User: What is the target, and where does the binder sit?

Model: It is a Bacteroidota protein containing a MerR-type helix-turn-helix domain. The site is largely helical, with hydrophobic patches bordered by charged residues. Effects on binding are estimated from modeled structures, and neither has been checked experimentally.

User: The target sequence is: MKQLSVKELANAAGVTVRTLHVYDKTGLLKPAIRTDKKYRYYGQAELLRLQQILFYKELGLTLAEISSLLDTPDFDVIKALTGHKKALRKKQARIAKMIATIDKTILNLKGKIKMTHKELYNGLPKEQALQWRKEALEKWPGQVKHSEKMLLNMSKAEFAELQDNFRQVNNRLALLSDEDPKSDPVQHEIRKHYQCILKFWGKSKNIATAYKGLGSLYVSDNRYAMINGEGSLRFAQFLNEAMSYFADTQLQNK

The starting binder, with three helices and 65 residues, is: SPLEDIEDFESIARGVKKSKMTKESKKRVIEIFLEQAKEILRDDPNYKKYVEQLYNIAGIIIAML

What does E31->D do in binder helix 2?

Model: Computed binding goes down. Aspartate keeps the hydrogen bond to target Y224 and no longer sits close to the like-charged target D221, so the contacts do not explain the loss.

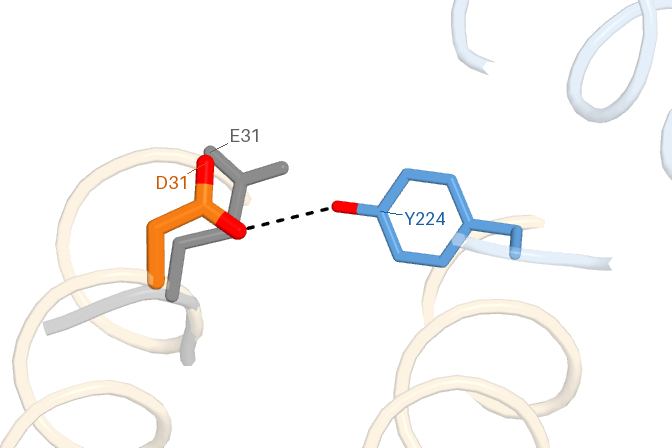
E31->D beside target Y224, with the old side chain gray, the new one orange and target residues blue. The close-ups each come from a single predicted structure, whose polar contacts are dashed; the description keeps to bonds found in a majority of the models.

User: What about E7->D with I40->A?

Model: Predicted binding is essentially unchanged. In helix 1, D7 trades packing on target F159 for a salt bridge to target K156. In helix 2, the smaller A40 keeps target K86 but loses target G83 and A87. These changes may offset each other.

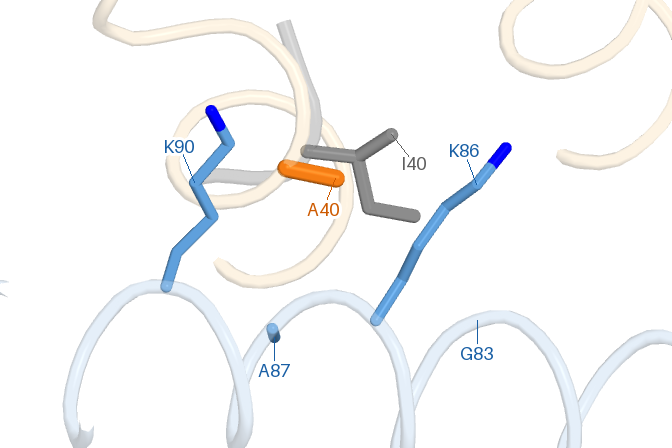
I40->A near target G83, K86 and A87.

User: And V16->A, Y55->H and I60->Q?

Model: They are predicted to impair binding, and the binder's placement becomes uncertain. V16 only grazes the target, but in helix 3, Y55 lies against target R223, Y224 and M226, and I60 against target I197, F200 and W201. Polar glutamine plausibly suits that last, hydrophobic patch poorly, though its effect is not isolated.

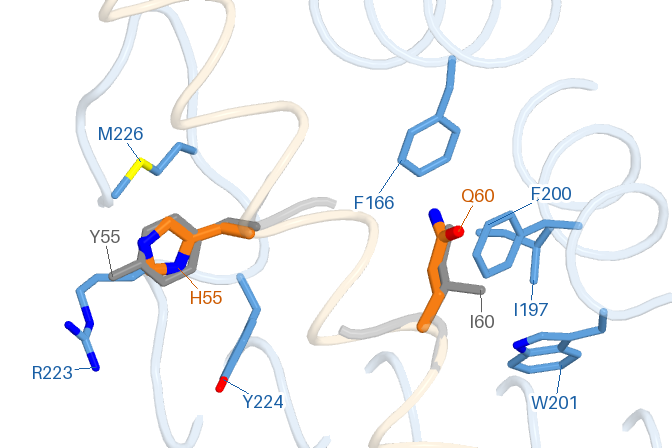
I60->Q and Y55->H among target I197, F200, W201, R223 and Y224.

User: How do R14->I, K18->Y and D43->W fare?

Model: Predicted affinity falls sharply, with no reliable pose. Isoleucine cannot reproduce R14's side-chain hydrogen bond to the target F200 backbone, and two marginal contacts become bulky aromatics. The cause remains unresolved.

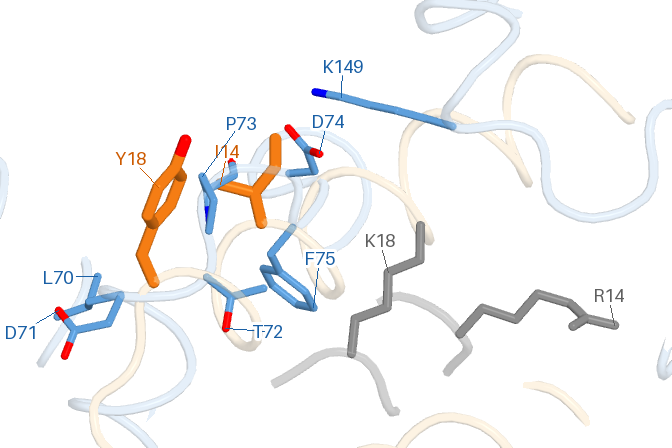
R14->I and K18->Y overlaid on the earlier pose, near target D74, F75 and K149.

User: What happens with D8->E and E52->A?

Model: The pair gives a predicted loss. E8 switches its salt bridge from target K79 to target K86. In helix 3, A52 gives up the salt bridge to target R167 and hydrogen bonds to the backbone of target N228 and G229, which seems the likelier cost.

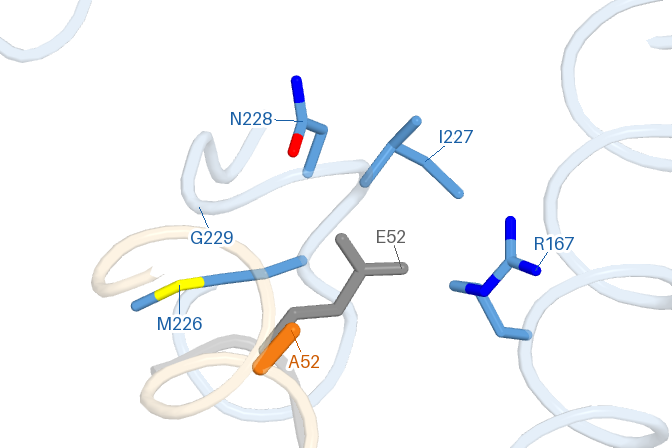
E52->A beside target R167, M226, N228 and G229.

User: And E7->S with R42->K?

Model: Computed binding holds about level. Serine retains little of the contact with target F159, while K42 stops packing on target R94 but still places a positive charge near it. Neither packing contact appears critical.

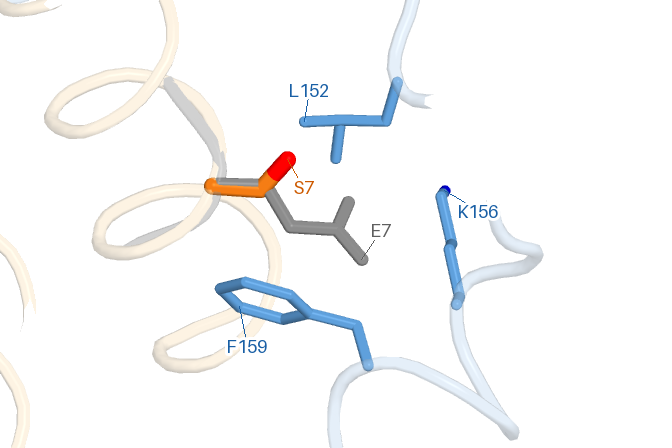
E7->S near target L152, K156 and F159.

User: What about E4->Q, E39->D and Y55->H?

Model: Predicted binding is reduced. Q4 replaces a salt bridge to target K156 with a hydrogen bond, the shorter D39 loses its bridge to target R94, and H55 keeps its packing but not the hydrogen bond to target R223. A new bridge from binder E35 to that arginine apparently cannot compensate.

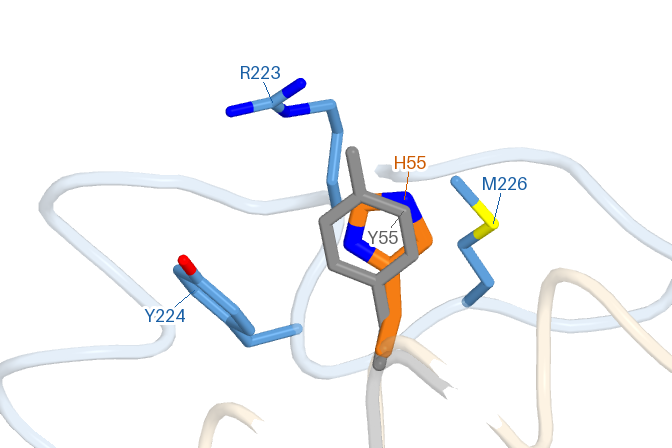
Y55->H against target R223, Y224 and M226.

User: How about E4->D, V16->E and R42->K?

Model: Predicted affinity falls, and the binder sits differently. None of the new residues holds a stable target contact, and position 4 again loses its bridge to target K156. Charging the hydrophobic position 16 may also contribute.

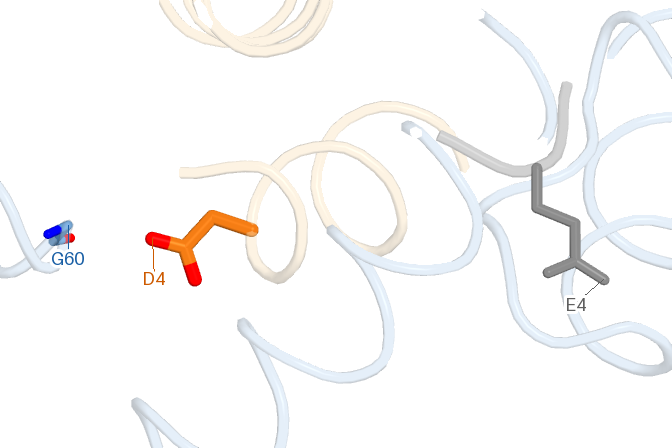
E4->D near target G60, with the old binder overlaid on the new pose.

User: What do K48->S, E52->Y and I60->V do?

Model: There is no clear predicted change. S48 stays peripheral. Y52 exchanges glutamate's polar contacts for packing on target R167 and a hydrogen bond to target N170, perhaps compensating as alanine cannot. V60 loses target F200 but still packs against target I197 and W201.

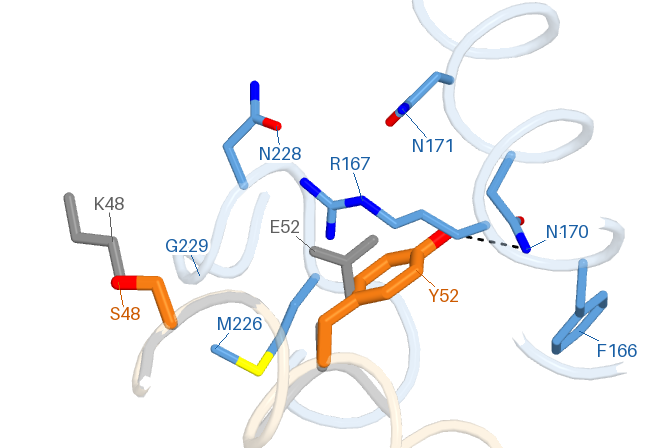
E52->Y and K48->S near target R167, N170, M226 and N228.

User: And K18->I, E39->P and R42->Y?

Model: The predicted loss is large, and the binder cannot be placed with confidence. Proline removes the charge that pairs with target R94 and may distort helix 2, although the other substitutions could share the blame.

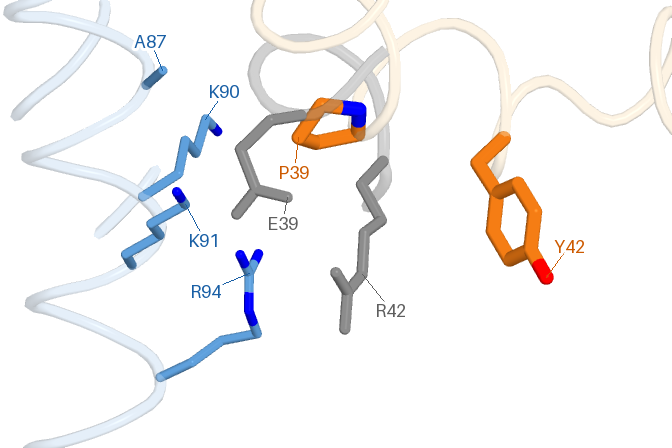
R42->Y and E39->P overlaid on the earlier pose, near target A87, K91 and R94.

User: What follows from E7->W, R14->H and A58->I?

Model: Computed binding goes down steeply, leaving no dependable pose. The original residues lie by target F159, F200 and Y224, respectively. Extra bulk at binder positions 7 and 58 might crowd the interface, but that is conjecture.

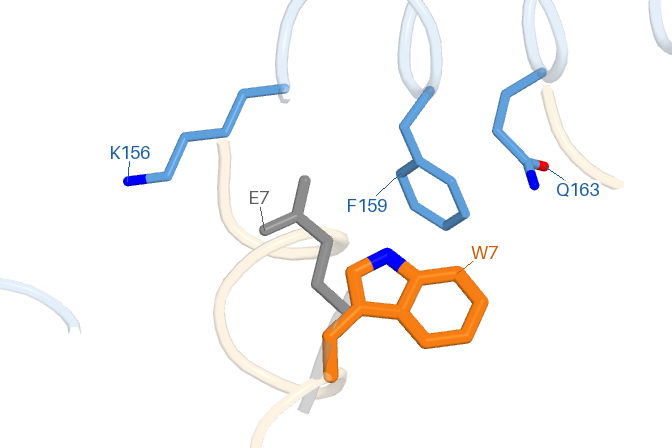
E7->W overlaid on the earlier pose, near target K156, F159 and Q163.

User: What about I40->A, V51->E and A58->I?

Model: This design is predicted to impair binding. E51 and I58 gain packing on target M226 and Y224, respectively, but A40 sheds contacts and binder E52 loses its bridge to target R167. Since I40->A appears tolerated earlier, the added charge or bulk in helix 3 is more suspect.

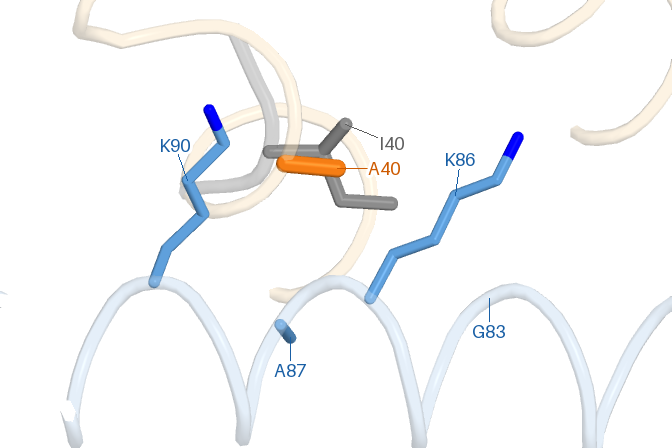
I40->A beside target G83, K86, A87 and K90.

User: And R14->Q alone?

Model: Predicted affinity rises, so this replaces the start as the working design. Glutamine releases target L152 but keeps target L151 and the hydrogen bond to the target F200 backbone. Binder E10 and I57 now also pack on that phenylalanine, suggesting that a smaller, neutral side chain lets its neighbors settle closer.

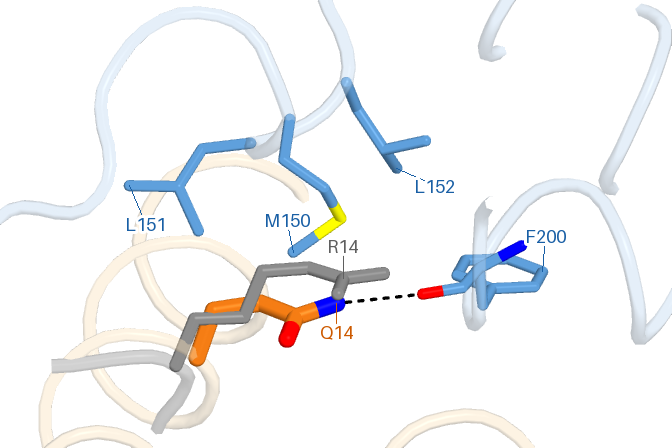
R14->Q near target L151, L152 and F200.

User: What do A37->Y and M64->A do on that background?

Model: Predicted binding is improved, and both carry forward. Y37 in helix 2 brushes target K79 and G83, where alanine has no stable contact. Near the end of helix 3, A64 keeps target W201 but loses target S204 and A210. These contacts do not readily explain the gain.

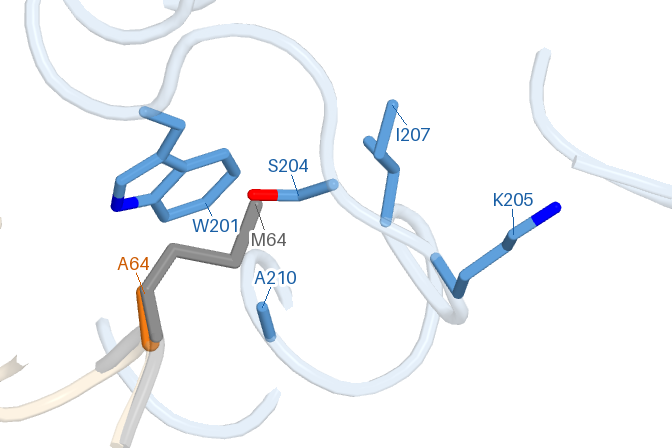
M64->A beside target W201, S204 and A210.

User: How do S19->D, K27->R and Q53->F fare?

Model: Computed binding goes up, and all three join the working design. The pose shifts. Loop residue 19 exchanges packing on target T72 for a hydrogen bond to target W140, while R27 remains marginal. Where glutamine only skims target Q163, F53 rests against target Q163 and R167. Its ring may bury more surface, though the credit cannot be separated.

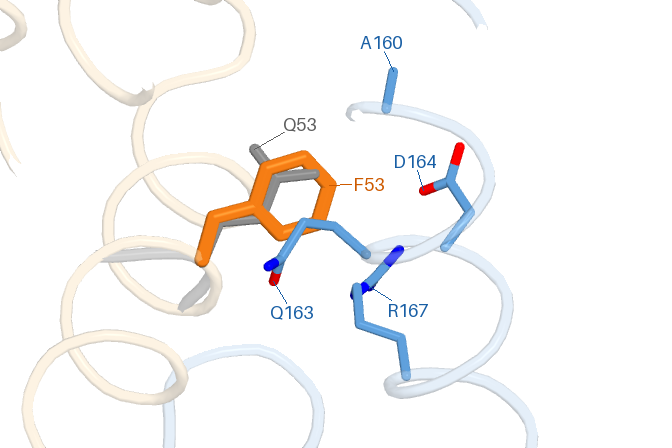
Q53->F near target Q163 and R167, with the old binder overlaid on the new pose.

User: And E10->L, G15->S and E52->D?

Model: They bring a predicted gain and are kept. The pose shifts again. L10 contacts target L151 and F159 as well as F200, a hydrophobic patch that plausibly prefers leucine to glutamate. S15 has no lasting contact. D52 loses the bridge to target R167 but retains the backbone hydrogen bonds to target N228 and G229.

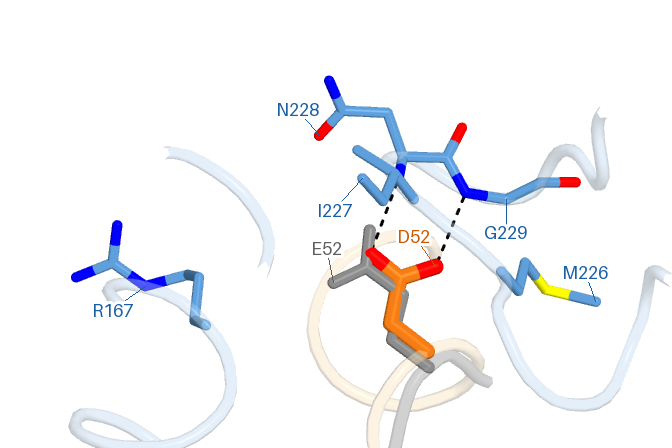
E52->D beside target R167, I227, N228 and G229.

User: Which design is best overall?

Model: The current working design, whose predicted binding is far above the start's and whose interface is confidently modeled. It carries E10->L, R14->Q, G15->S, S19->D, K27->R, A37->Y, E52->D, Q53->F and M64->A.

Its sequence is: SPLEDIEDFLSIAQSVKKDKMTKESKRRVIEIFLEQYKEILRDDPNYKKYVDFLYNIAGIIIAAL

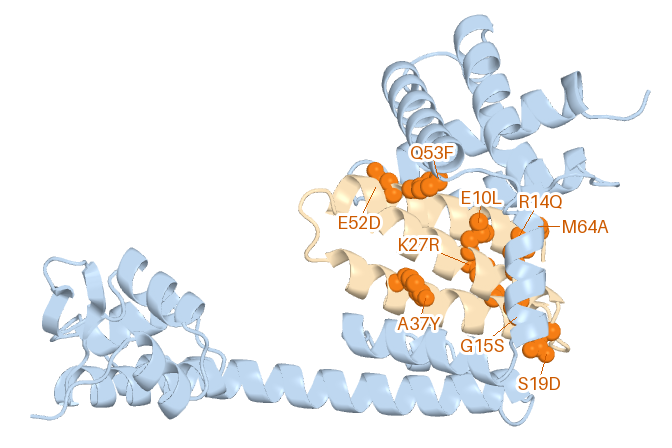
The final complex, with the target pale blue, the binder pale orange and side chains that differ from the start as orange spheres.

User: What does this target want from a binder?

Model: The predictions favor a hydrophobic face on helices 1 and 3. Binder L10, F53, I57 and I60 cover the patch around target F159, F166, F200 and W201, while binder Y55 and I62 meet target Y224. Around these, they favor neutral glutamine at binder position 14, an acid at 4 that reaches target K156, and a hydrogen-bonding side chain at 52.

They disfavor aspartate at binder position 31 and designs containing proline at 39, alanine at 52, histidine at 55, isoleucine at 58 or glutamine at 60. Only E31->D and R14->Q appear alone, so the other preferences are inferences from combined substitutions and modeled contacts.